Q: The target is the outer-membrane lipoprotein LolB from Alphaproteobacteria, possibly a single domain of it: MASARPSAAQRRYLESGLTQPGGKLPLFDEQGQRVPEKVVRGCVERGWAEPWFKNPLKPDWLVCKLTDKGRVALSGQTQWTIR

The starting design is a 94-residue minibinder: QNIYDVLLSPDEETKKFIRKNGLIKDLNKFYNVRNDIAEEVYKREEAKPEGERLSEKEIEKEVEKEFEKIFGKILSKSAKKLLKYLEKLLKKYQ

Folding the sequences together gives this model.
């Protein structure tokens, strides 16, 4: 699997942000389960998502937003669609 | 402990209530709104000299105060269901 492409789980997570103000990503999936930490961290490590605010009082509330790099990754465009 | 921390790791009864009542979007929205408020309070406190900053406990209290203002403005059917559920859970955890 190419390291530059989101997995199916990562894709579902990131796609949730396409219709949300500010690209906000969910804490819970459509089944009511918490989005797995592995999925979130993987997206953050690749720059497809970034923590919106790392709340010091509530570290388990790792809420993220979709980045421009994440939008490009979802579109299937090349990795050099810039900057 | 507060009710939002409980909802991060809900028991099976709570998960069933959330799914049956269509509350997943509202739950995500409430976490987003509280985190927005927390960010604003932290930004405001960071702008102060260190000796003038609110304590951790005072910051949490301020966040709750601001959240209550937003909570009263969000009175959709789904938000009312979530509010009622949260109040019920709060009584359970007294």
């Amino acid at each position: 699997m190419a390291s530059a492409r989101p997995s199916a789980a990562q894709r579902r997570y990131l796609e949730s942000g396409l219709t949300q103000p500010g690209g906000k990503l969910p804490l819970f999936d459509e089944q009511g389960q918490r989005v797995p930490e592995k999925v979130v961290r993987g997206c953050v490590e690749r720059g497809w998502a970034e923590p919106w605010f790392k709340n010091p009082l509530k570290p388990d509330w790792l809420v993220c937003k979709l980045t421009d790099k994440g939008r490009v990754a979802l579109s299937g465009q090349t990795q050099w669609t810039i900057r | 402990q507060n009710i939002y921390d409980v909802l991060l790791s809900p028991d099976e009864e709570t998960k069933k209530f959330i799914r049956k009542n269509g509350l997943i979007k509202d739950l995500n929205k409430f976490y987003n709104v509280r985190n927005d408020i927390a960010e604003e309070v932290y930004k405001r406190e960071e702008a102060k000299p260190e000796g003038e900053r609110l304590s951790e406990k005072e910051i949490e209290k301020e966040v709750e105060k601001e959240f209550e203002k937003i909570f009263g403005k969000i009175l959709s059917k789904s938000a009312k269901k979530l509010l009622k559920y949260l109040e019920k859970l709060l009584k359970k955890y007294q």

Where do they meet?

A: The structures and effects on binding described here all come from computation, not experiment. The binder lies against target loops, mainly through its helix 3. Binder I24, L27, N28 and Y31 cover the target stretch from P26 to G32. Further along, binder N35, E39 and Y42 meet the target loop running from W52 to L57. Binder helix 1 leans on target W61, and helix 4 reaches target L57 and K58.

Q: What does the binder mutation I24L do?

A: Predicted binding is greatly reduced. Binder I24 rests against target E30, Q31 and G32, whereas the leucine variant cannot be placed reliably. The two side chains are equal in size, so shape probably matters: isoleucine branches next to the backbone, leucine one carbon further out.

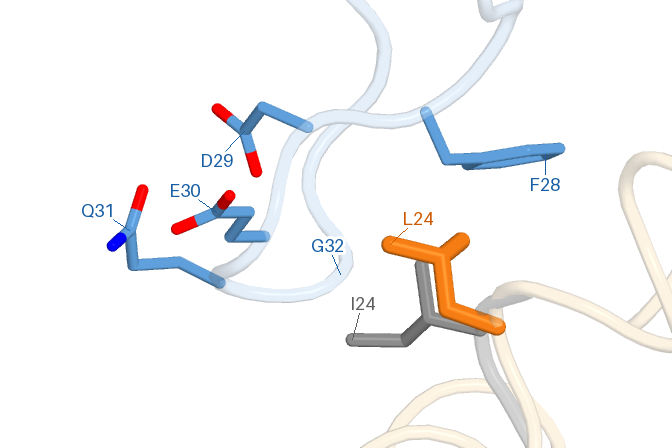
I24L overlaid on the parent pose near target E30, Q31 and G32, with the old side chain gray, the new one orange and target residues blue. Dashes in these pictures mark polar contacts in a single prediction; only those that persist from model to model count as bonds in the text.

Q: What about L27F, R34L and Y42V together?

A: This variant scores far below the parent sequence. In the parent's helix 3, L27 touches target F28, R34 lies on target W61, and Y42 covers target F53, P56 and L57. Valine may be too short to replace that tyrosine, but the variant has no dependable pose and no mutation can be singled out.

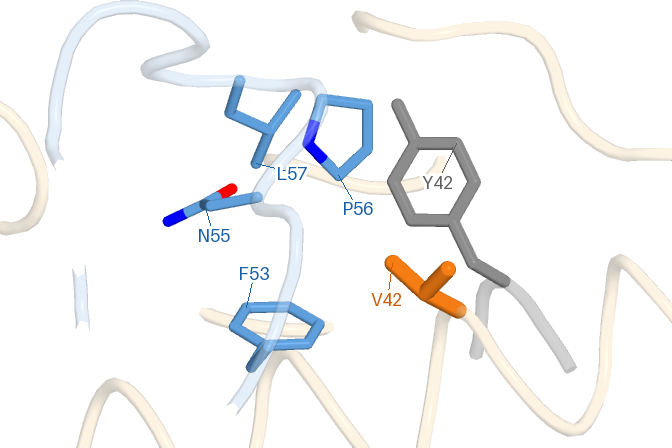
Y42V beside target F53, P56 and L57.

Q: And I3V, N32M, N35Q and E56L?

A: They are expected to reduce affinity. Binder I3 has no lasting target contact, N32 meets target K24 and W52, N35 hydrogen-bonds to target N55, and E56 touches target L57. Where the replacements sit is uncertain, so the cause stays open.

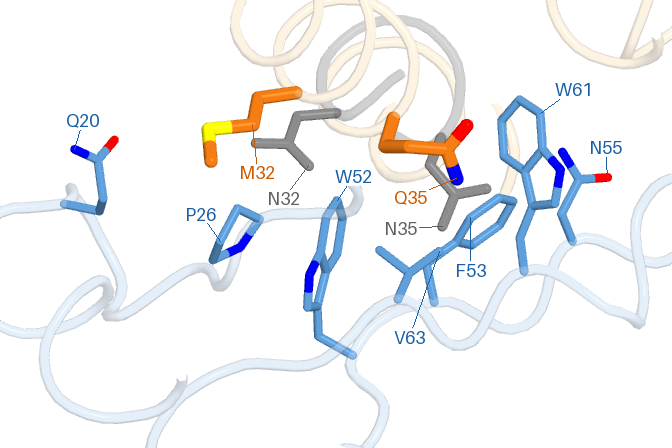
N35Q and N32M near target W52, F53 and N55.

Q: How does I24K with L27I, N35F and E60V fare?

A: It is predicted to bind much worse, with no convincing placement. Phenylalanine cannot make binder N35's hydrogen bond, and valine cannot keep binder E60's salt bridge to target K58. Either loss could matter, as could the changes facing target F28 and E30.

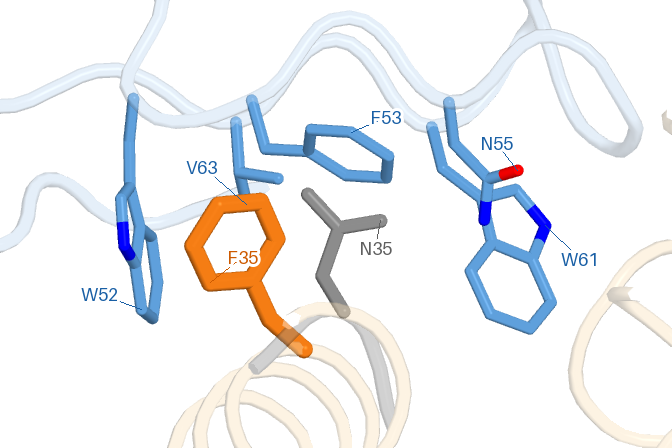
N35F overlaid on the parent pose among target W52, F53, N55 and V63.

Q: What happens with L27I alone?

A: Predicted binding is sharply reduced. Binder L27 sits against the ring of target F28, and with isoleucine the binding mode becomes unclear. Moving the branch toward the backbone may spoil that fit, even though the side chain stays hydrophobic.

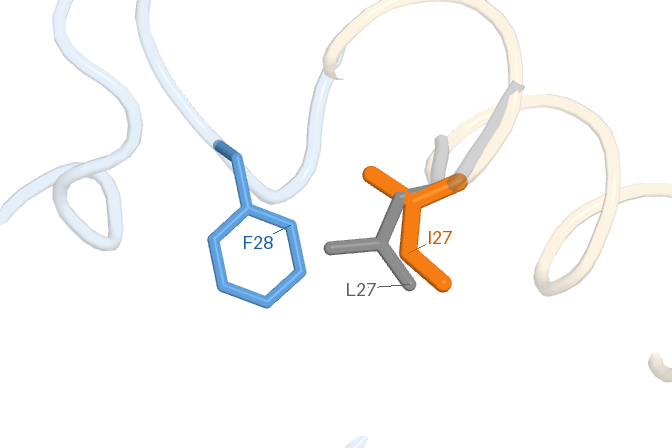
L27I superimposed on the parent pose beside target F28.

Q: What about its neighbour, with N28L?

A: That is expected to reduce affinity greatly. Binder N28 touches target P26 and F28 and hydrogen-bonds to the backbone of target L27 and F28. Leucine is similar in size but has no side-chain amide to pair with that backbone, which may be why no reliable pose emerges.

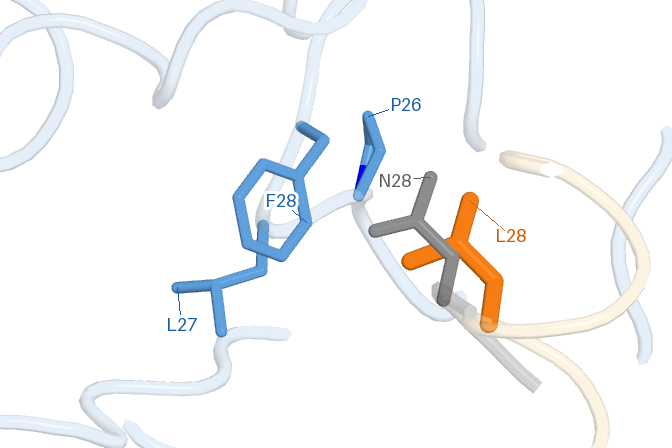
N28L overlaid on the parent pose near target P26, L27 and F28.

Q: How does L27V compare?

A: It scores far below the parent sequence. Valine is shorter than leucine and branches early, like isoleucine, so it plausibly fits target F28 poorly. Its actual position is unresolved.

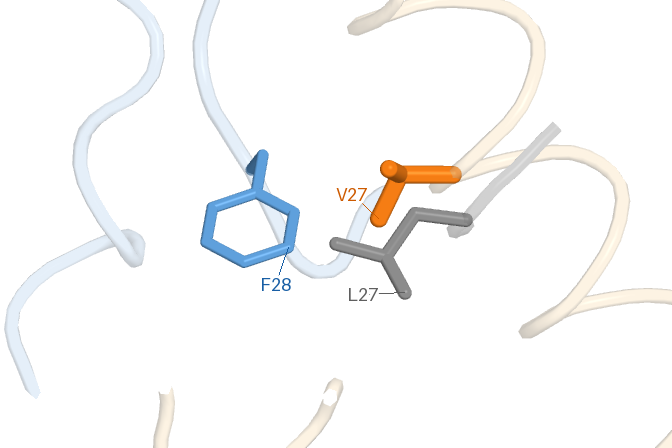
L27V next to target F28.

Q: And L27W?

A: The variant is predicted to bind worse, though the drop is smaller than with valine or isoleucine. Tryptophan could in principle stack on target F28, but no trustworthy pose supports that. The position seems to prefer leucine's shape to extra hydrophobic bulk.

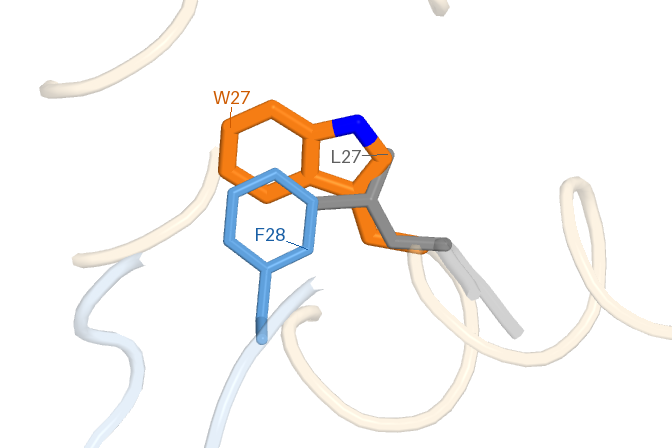
L27W next to target F28.

Q: What does N32F do?

A: Predicted binding is essentially unchanged, and the starting design remains the parent sequence. Binder N32 touches target K24 and W52, while phenylalanine lies along target K24, L25 and P26. Trading one patch for another apparently comes out even.

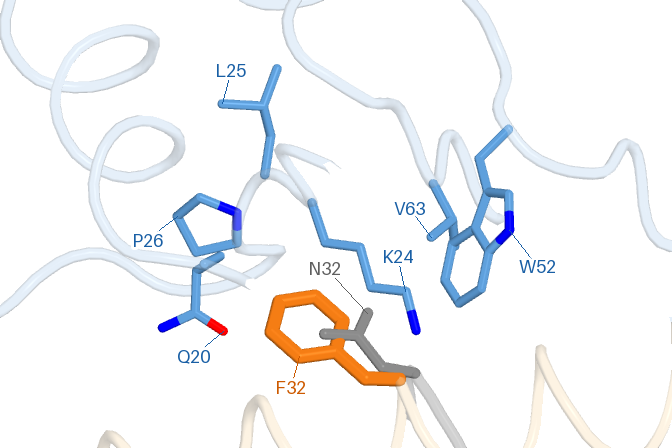
N32F near target K24, L25, P26 and W52.

Q: What about R19S, R34H and E56L?

A: Predicted binding is improved, and this variant becomes the parent sequence. In helix 2, S19 keeps the arginine's contact with target Q31 and adds a hydrogen bond to the backbone of target E30. Binder position 34 shifts from target W61 to L57, with the histidine hydrogen-bonding to target N55. In helix 4, L56 gives target L57 a nonpolar neighbour in place of a charged one.

Elsewhere, contacts form between binder K15 and target F28 and between binder V63 and target L57, while binder Y4 leaves target W61. The added hydrogen bonds may help, but the gain belongs to the mutations as a set.

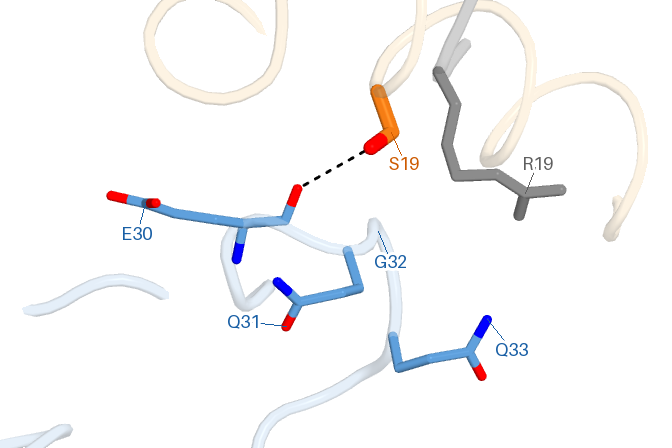
R19S beside target E30, Q31 and G32.

Q: What does F30A do on that background?

A: It scores above the parent sequence and is carried forward. Neither side chain at this helix 3 position keeps contact with the target. Around it, binder P10 gains target F28 and binder H34 gains target K58, while binder L8, N35 and L56 part from target K58, V63 and L57, respectively. Removing the ring may let the helices settle differently, but the contacts offer no clear explanation.

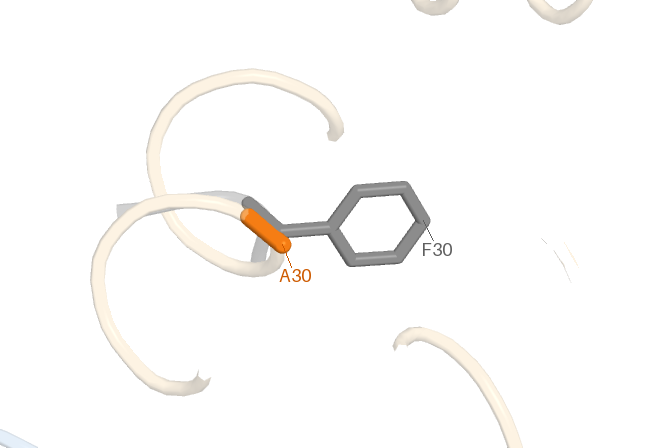
F30A, with no target residue near enough to be drawn.

Q: How about N35Y?

A: It is predicted to bind much worse. Binder N35 hydrogen-bonds to target N55 and the backbone of target F53. Tyrosine fits against target W52, F53, N55 and V63 but makes neither bond, and binder L8 and P10 lose target W61 and F28, respectively. This pocket appears to need a polar partner despite its aromatic lining.

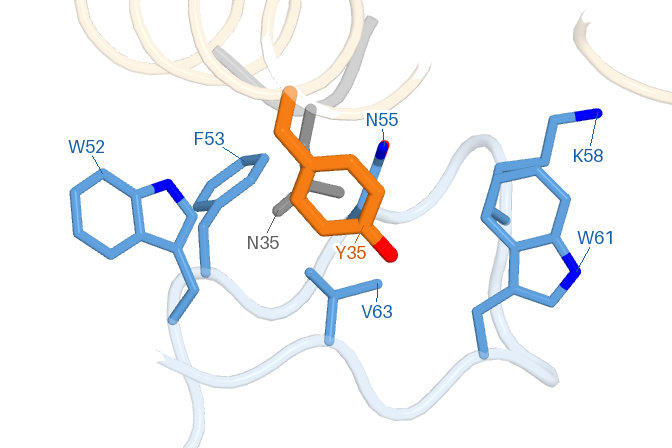
N35Y among target W52, F53, N55 and V63.

Q: What comes of E12Y, S19Y and D36A?

A: Predicted binding is strongly reduced. Binder E12's hydrogen bond to target Q33 disappears. Binder Y19 still touches target Q31 but lacks serine's bond to the target E30 backbone. Alanine gives up binder D36's salt bridge to target K24 and its contact with target W52. Each mutation removes a polar interaction, a likely cost, though their shares cannot be separated.

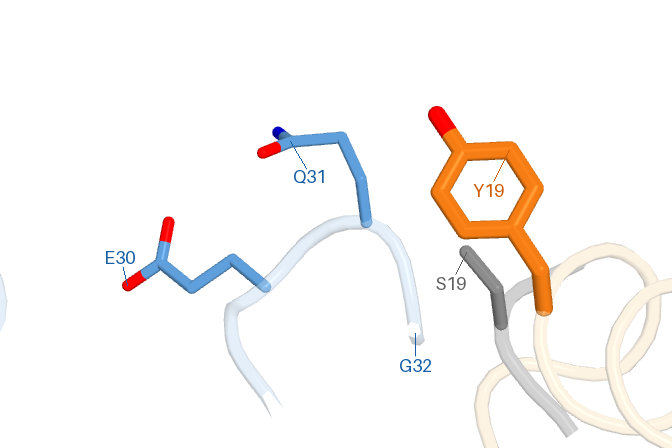
S19Y beside target E30, Q31 and G32.

Q: And Y31M, H34Y, Y42W and V63F?

A: The combination scores far below the parent sequence. In the parent, binder Y31 spans target L27, F28 and W61, while binder H34, Y42 and V63 surround target L57. Enlarging those last side chains together could crowd the loop, but without a credible pose that is conjecture.

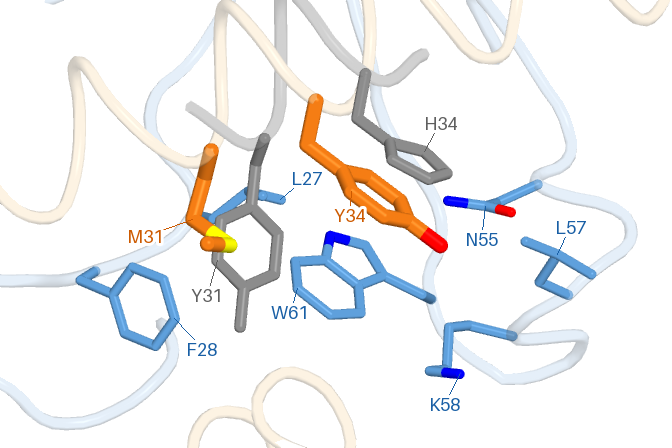
H34Y and Y31M near target F28, N55, L57 and W61.

Q: What does I24K do by itself?

A: It is expected to reduce affinity substantially. Binder I24 now touches target E30, so lysine might seem to offer a salt bridge, yet the variant finds no well-defined position. As with leucine, losing a compact side chain branched near the backbone may be the problem.

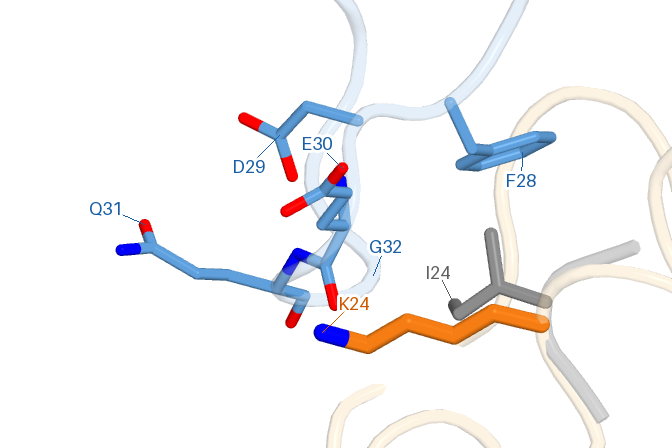
I24K superimposed on the parent pose near target F28, D29 and E30.

Q: What about Y31I?

A: This variant is predicted to bind better and takes over as the parent sequence. Isoleucine meets target L27, F28 and W61 just as tyrosine does, so a smaller aliphatic group may sit more comfortably in this hydrophobic patch. Binder A38 gains target F53, and binder N35 gains target W61 while losing its bond to the target F53 backbone. Binder N28 also stops resting against target F28.

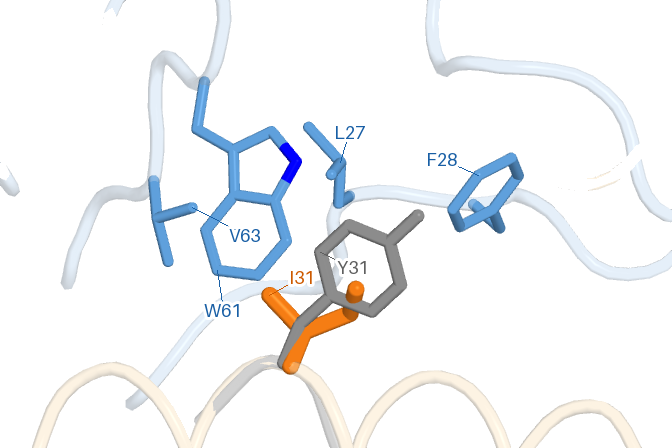
Y31I among target L27, F28 and W61.

Q: How does N32D fare?

A: It scores about level with the parent sequence and is not kept. Aspartate touches target K24 as asparagine does, and no salt bridge appears despite the opposite charges.

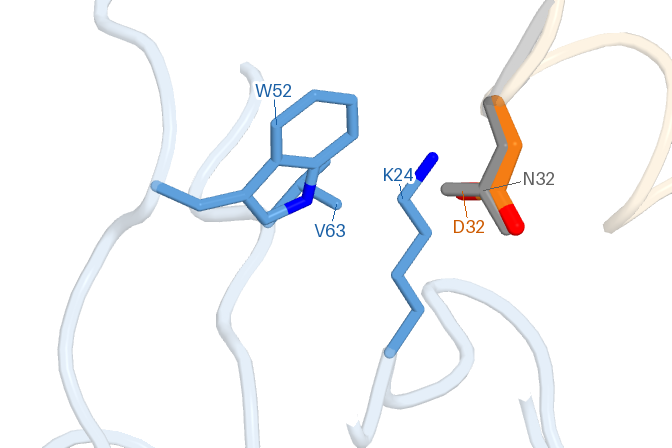
N32D near target K24 and W52.

Q: What about S9D, I24V, N35Q and A47E?

A: Together they are expected to enhance affinity, and all are kept. Binder Q35 retains the hydrogen bond to target N55, regains the one to the target F53 backbone and reaches target V63. Binder V24, branched like isoleucine, contacts target F28 instead of E30. Binder D9, in a loop, only grazes target R34, and binder E47 has no persistent target contact. Binder S19 moves its backbone hydrogen bond from target E30 to Q31.

The longer amide at position 35 is a plausible contributor, but N35Q also appears in an earlier combination that scores below its parent, so it cannot take the credit alone.

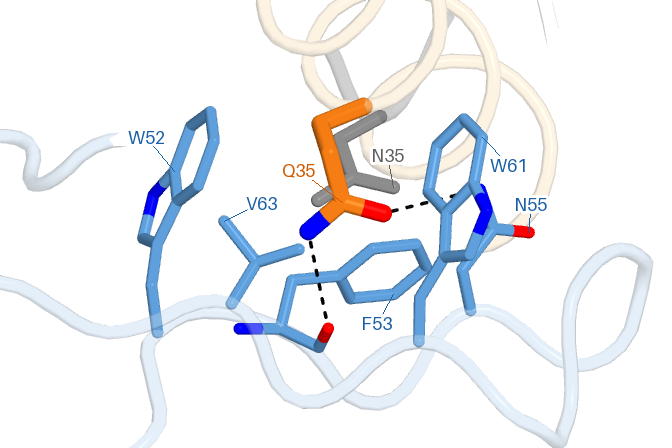
N35Q among target W52, F53, N55, W61 and V63.

Q: Which design comes out best overall?

A: That last variant, which is predicted to bind far better than the start and has a confidently modelled interface. It carries S9D, R19S, I24V, F30A, Y31I, R34H, N35Q, A47E and E56L: QNIYDVLLDPDEETKKFISKNGLVKDLNKAINVHQDIAEEVYKREEEKPEGERLSLKEIEKEVEKEFEKIFGKILSKSAKKLLKYLEKLLKKYQ

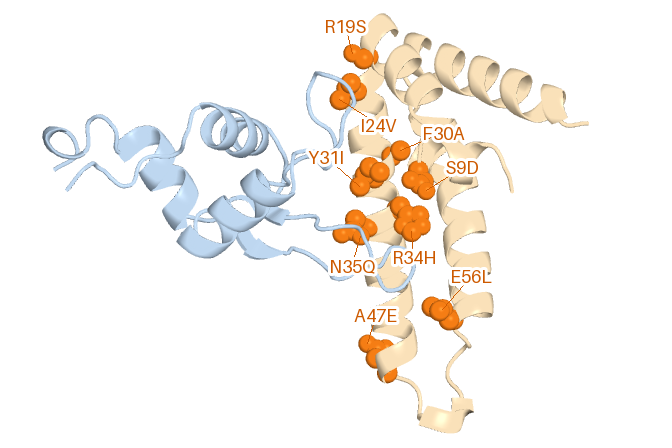
The final complex, with the target pale blue, the binder pale orange and side chains that differ from the start as orange spheres.

Q: What does this target want from a binder?

A: The predictions favor closely fitted aliphatic side chains around target F28: leucine at binder position 27, isoleucine at 31, and isoleucine or valine at 24. They also favor amides that can hydrogen-bond to the target's loop backbone, with asparagine at binder position 28 and asparagine or glutamine at 35.

Evidence for the surrounding positions comes only from combined mutations. The favored arrangement pairs binder E12, S19, H34 and D36 with target Q33, the Q31 backbone, N55 and K24, respectively. Binder Y42 covers target F53 and P56, and binder L56 and V63 flank target L57. On the binder, alanine is preferred to phenylalanine at position 30, and position 32 tolerates both phenylalanine and aspartate.

The predictions argue against leucine or lysine at binder position 24, isoleucine, valine or tryptophan at 27, leucine at 28 and an aromatic ring at 35. More broadly, they favor keeping the hydrogen bonds to these loops over exchanging them for hydrophobic bulk.